Interviewer: A lone phenylalanine stands out among the leucines of this site on a histidine kinase from unclassified Bacteroidota.

The target is: MGAGSPAEGDARLRERLSEVYHDLNNSLAVISGNAQLLAELARAEDLGPAFTDPLEDVEAARSDISDALERLDRLRAKTDRQESRPP

The starting minibinder is: DLEAVARIGREEMLRAIDRMERAVRSPRSGLSPRKKEIILIALRYMRRQIRNPDGPNYAAYWREIRRLL

Folding the sequences together gives this model.
Amino acid sequence: MGAGSPAEGDARLRERLSEVYHDLNNSLAVISGNAQLLAELARAEDLGPAFTDPLEDVEAARSDISDALERLDRLRAKTDRQESRPP
Amino acid sequence: DLEAVARIGREEMLRAIDRMERAVRSPRSGLSPRKKEIILIALRYMRRQIRNPDGPNYAAYWREIRRLL
Repeated sequence: MGAGSPAEGDARLRERLSEVYHDLNNSLAVISGNAQLLAELARAEDLGPAFTDPLEDVEAARSDISDALERLDRLRAKTDRQESRPP
Repeated sequence: DLEAVARIGREEMLRAIDRMERAVRSPRSGLSPRKKEIILIALRYMRRQIRNPDGPNYAAYWREIRRLL
């Protein structure tokens, strides 16, 4: 019928996802704080678009990663709800 | 894939940091030498954090920046 060991693969996948989630959350928080400080410095010094445009690109990339992470977390939560609540 | 999105996003951030550094070093920036130095230190630490999420102690770095300001 079926082949392989899905339970072992699932446990390893969850462990990897948890590690990536933790690392990304830490990295995103640090990047967000640094970008905020740089934005404040840019405003205080009245820096032009040669500086502020790439700073916006940093924040856009951060937001894209955060959005992808949030979508993955919702899929995990939906799967857990389906498994833990039979009709 | 989340890992691919994160890798591409970090590469985009590093290129943006390079553009910000060039803008700060330009004579047209109008920045005093001390303010250039502060911003370049901030960009250097930002670059390190993007490359190494478990990297250097950024709390000590922010304490130093706040003292200079």

How do they meet?

Designer: The binder's first two helices supply most contacts, covering a largely hydrophobic surface that includes that phenylalanine, target F51. All structures here are computer models, and binding effects are predicted from them rather than measured.

Interviewer: What's R to M at position 19, in the binder's first helix, likely to do to binding?

Designer: Likely diminish it, by prediction, so the starting design remains the current lead. Methionine still touches target P54 but loses arginine's salt bridge to D57. A nonpolar side chain may be a poor neighbour for that acid.

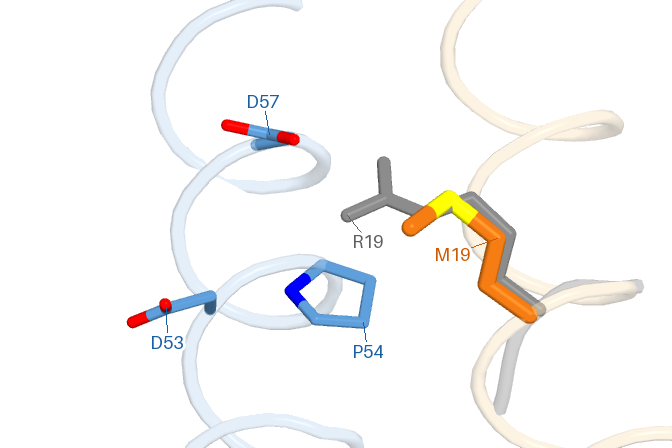
R to M at position 19, with the old side chain gray, the new one orange, and target D53, P54 and D57 blue. Only one of the repeated predictions is pictured each time, with dashes for its possible hydrogen bonds; some don't hold up in repeat predictions, and the text doesn't count them.

Interviewer: Tighter or looser after A to T at position 42, in the second helix?

Designer: Tighter, by prediction, and this becomes the current lead. Alanine only grazes target L38, whereas threonine rests against both L38 and N34. Its methyl and hydroxyl plausibly suit that partly polar spot.

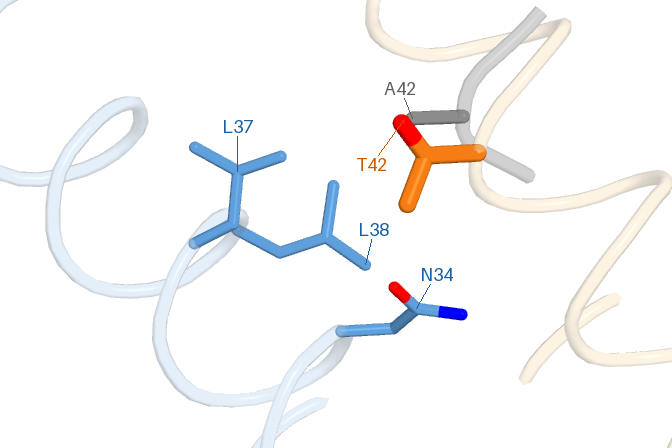
A to T at position 42, beside target N34, L37 and L38.

Interviewer: Is binding preserved, improved or reduced following M to V at position 13?

Designer: Sharply reduced, in the model. From the first helix, methionine spans target I31 and V58. Valine reaches only V58, suggesting that length matters here.

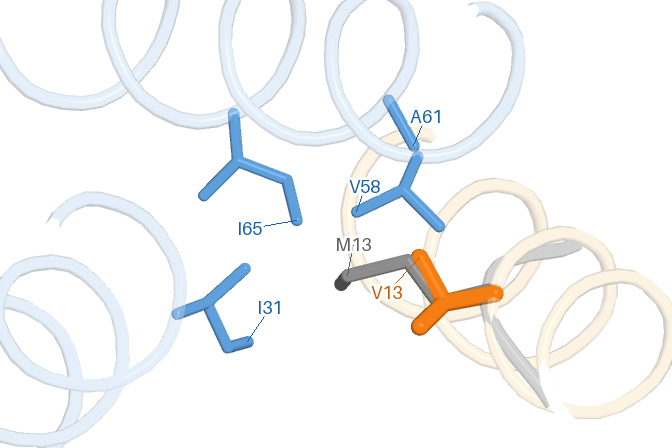
M to V at position 13, with target I31 and V58.

Interviewer: What's I to W at position 50 likely to do?

Designer: It's expected to weaken binding greatly. Tryptophan keeps this second-helix position's contact with target I31 and adds S27. Those contacts don't explain the drop, though the ring may be too bulky.

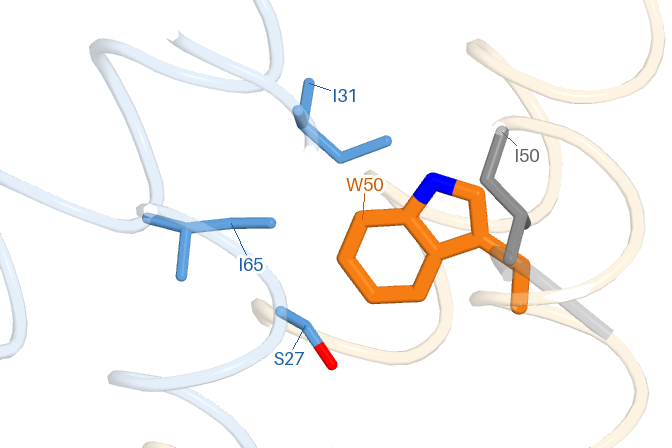
I to W at position 50, near target S27 and I31.

Interviewer: Tighter or looser with I to F at position 39?

Designer: Much looser is the prediction. Isoleucine lies against target L38 and F51, and phenylalanine adds L41 and L47. Further along the second helix, however, binder M46 loses target L38, so the ring may disturb neighbouring packing.

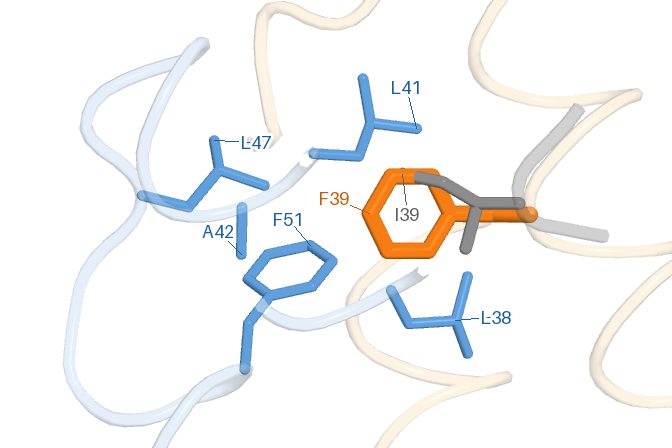
I to F at position 39, among target L38, L41, L47 and F51.

Interviewer: Is binding preserved following A to L at position 16?

Designer: It's predicted to fall steeply. Alanine sits against target P54, and with leucine the binder can't be placed reliably. The first helix probably passes too close there for a larger side chain.

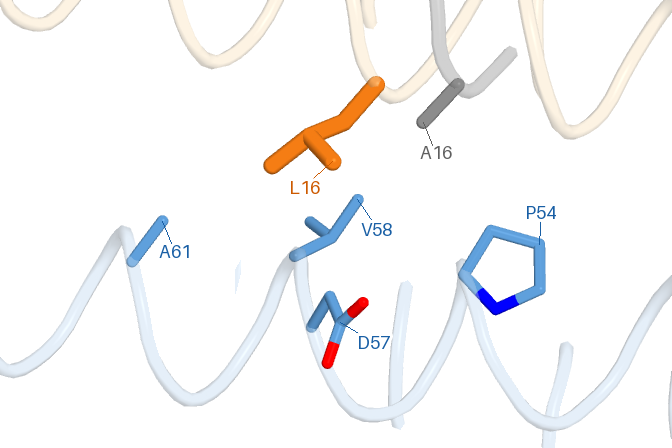
A to L at position 16, with target P54, D57 and V58.

Interviewer: What should I to V at position 39 do?

Designer: Likely nothing, as modelled, so isoleucine stays. Valine keeps target L38 and F51 and picks up L41. Compact, branched side chains seem to fit here better than a ring.

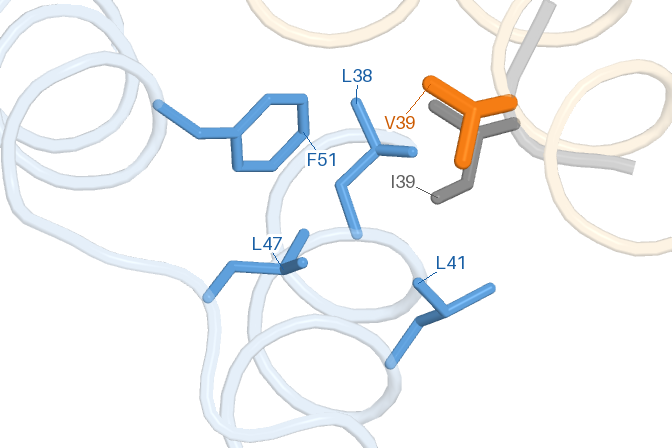
I to V at position 39, beside target L38, L41 and F51.

Interviewer: Tighter or looser after R to Q at position 19?

Designer: Neither, really, in the prediction, and arginine stays. Glutamine keeps target P54 and loses the D57 salt bridge, just as methionine does. The bridge therefore looks dispensable, and polarity may be what counts.

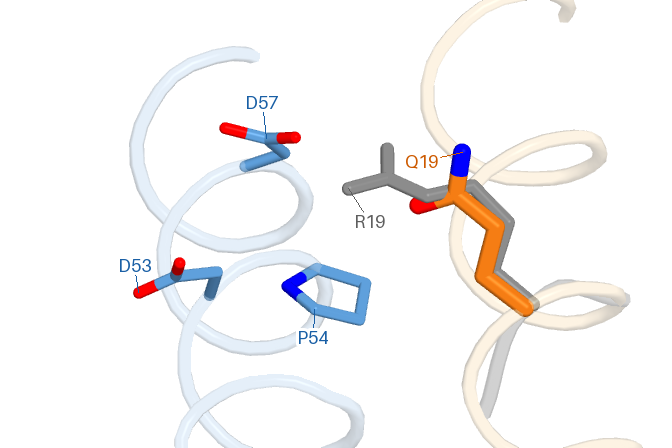
R to Q at position 19, near target P54 and D57.

Interviewer: Is binding preserved, improved or reduced with A to R at position 6?

Designer: Heavily reduced, as modelled. This first-helix alanine just brushes target I65, while arginine extends to L24, perhaps bringing charge into greasy surroundings. Binder E12 also nears the like-charged target D64, but it does so without apparent cost in the design with valine at 39.

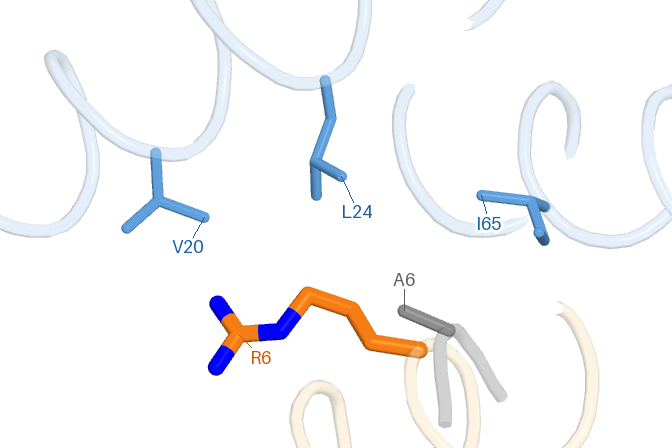
A to R at position 6, with target V20, L24 and I65.

Interviewer: What's the likely effect of A to E at position 16?

Designer: It's predicted to give far weaker binding. Glutamate extends beyond target P54 to V58 and D57, setting acid beside acid. Repulsion may contribute, but uncharged leucine also fares badly, which points to size.

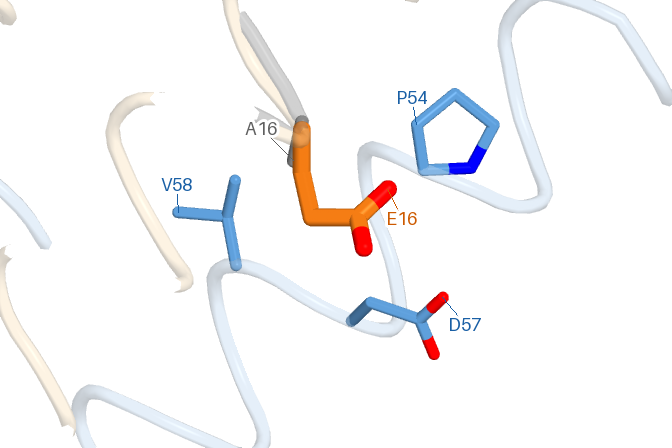
A to E at position 16, beside target P54, D57 and V58.

Interviewer: Tighter or looser after L to I at position 2?

Designer: Neither, by computation, so leucine remains. At the start of the first helix, isoleucine holds target A68 and L69 but lets go of L24 and L72. This end of the interface appears forgiving.

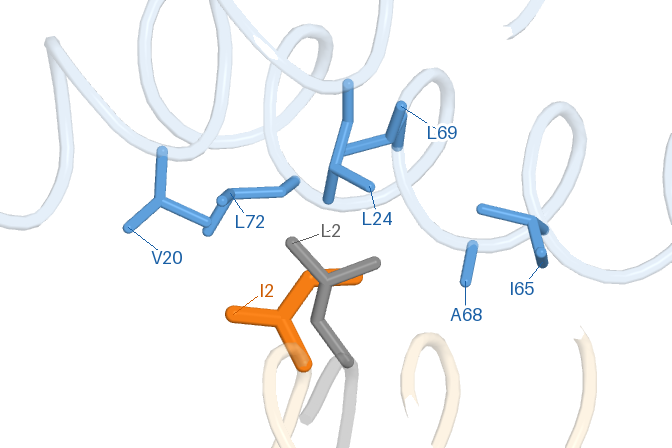
L to I at position 2, with target L24, A68, L69 and L72.

Interviewer: Is binding preserved, improved or reduced following M to Q at position 46?

Designer: A large reduction is expected. Methionine, in the second helix, nestles against target N34, A35 and L38. The glutamine design has no dependable bound arrangement to compare, but a polar amide presumably can't replace that hydrophobic packing.

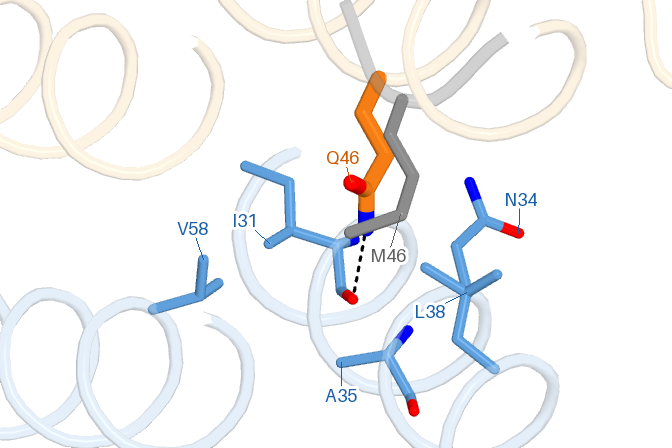
M to Q at position 46, near target N34, A35 and L38.

Interviewer: What's A to F at position 23 likely to do to binding?

Designer: Likely enhance it, by prediction, and the mutation joins T42 in the current lead. Late in the first helix, alanine touches target A50 and F51. Phenylalanine keeps both and reaches L47 in the target's loop, apparently finding room to cover more hydrophobic surface. Binder L2 meanwhile loses target L24.

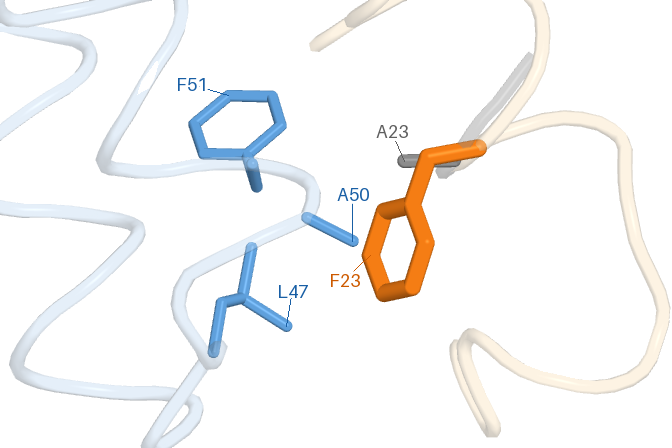
A to F at position 23, beside target L47, A50 and F51.

Interviewer: Tighter or looser with D to A at position 54?

Designer: Neither, the model suggests, so aspartate stays. This position lies in a binder loop, where neither side chain makes lasting contact with the target.

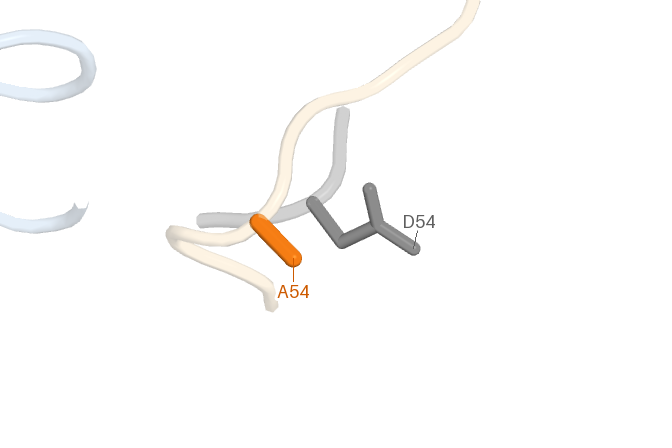
D to A at position 54, with no target residue close enough to draw.

Interviewer: How does binding fare following A to F at position 16?

Designer: It's greatly reduced, by prediction. Alanine's fit against target P54 gives way to an uncertain placement of the binder. With branched, acidic and aromatic replacements all costly, lack of space is the simplest inference.

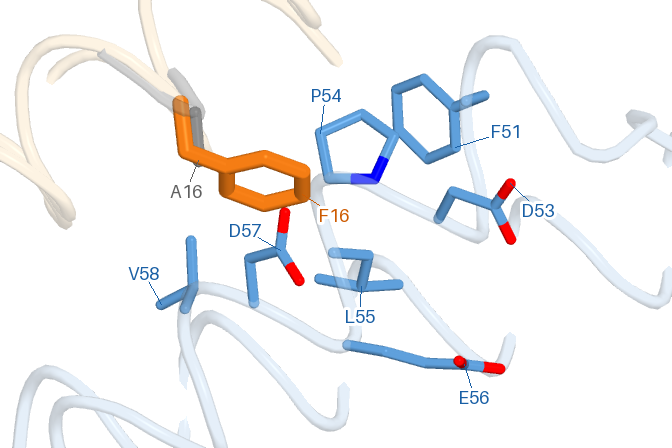
A to F at position 16, laid onto the earlier design's pose, near target P54, D57 and V58.

Interviewer: What would A to Q at position 6 do?

Designer: No real change is expected, and alanine is kept. Glutamine trades a glancing touch on target I65 for contact with L24, as arginine does. Arginine's penalty may therefore come from its charge or extra length.

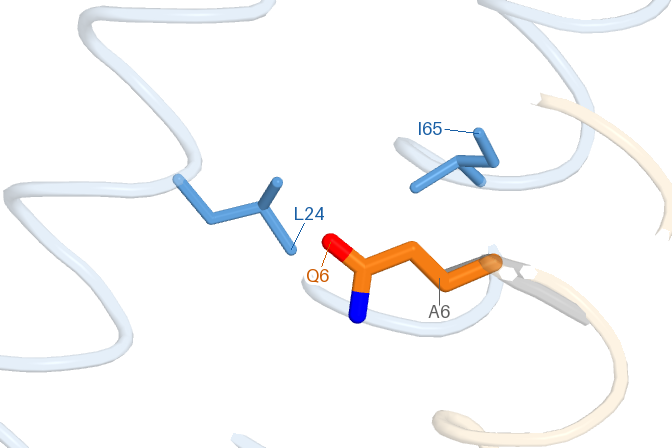
A to Q at position 6, with target L24 and I65.

Interviewer: Tighter or looser after L to Y at position 2?

Designer: Neither, really, as computed, so leucine stays. Tyrosine keeps target A68, L69 and L72 and adds I65, with no evident benefit.

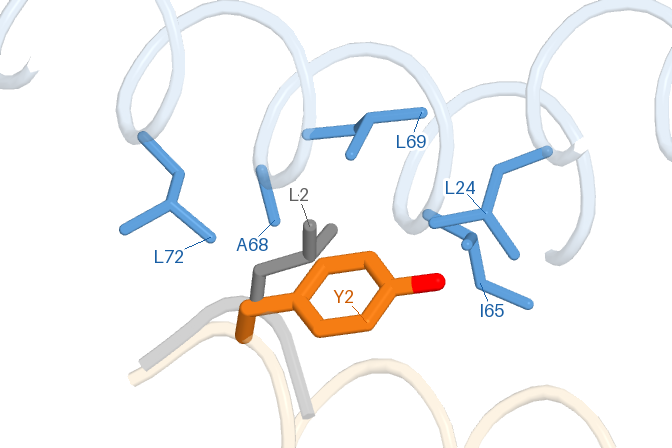
L to Y at position 2, among target I65, A68, L69 and L72.

Interviewer: Which design is best overall?

Designer: The one combining A to T at position 42 with A to F at position 23. It's predicted to bind far better than the start, with a confidently modelled interface.

Its sequence is: DLEAVARIGREEMLRAIDRMERFVRSPRSGLSPRKKEIILITLRYMRRQIRNPDGPNYAAYWREIRRLL

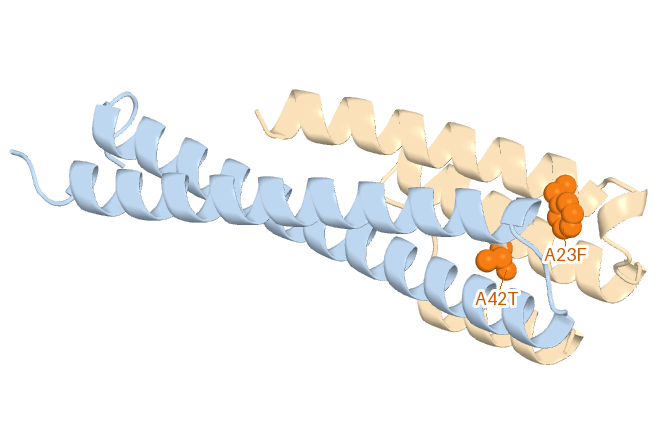
The final complex, target pale blue and binder pale orange, with the mutated side chains T42 and F23 as orange spheres.

Interviewer: What does this target want from a binder?

Designer: The predictions favor hydrophobic cover around target F51, from an aromatic ring at binder position 23 and a compact, branched residue at 39, alongside the untested M20 and V24. They favor threonine at 42 and methionine at 46 against target N34 and L38, and methionine at 13 and isoleucine at 50 against target I31. Binder position 16 does best as alanine and 19 as a polar residue, while 2 accepts varied hydrophobic shapes.

They disfavor enlarging 16, bulky rings at 39 or 50, shortening 13, a polar amide at 46 and arginine at 6. Extra contacts alone don't promise tighter predicted binding, since the side chain apparently has to suit the space as well.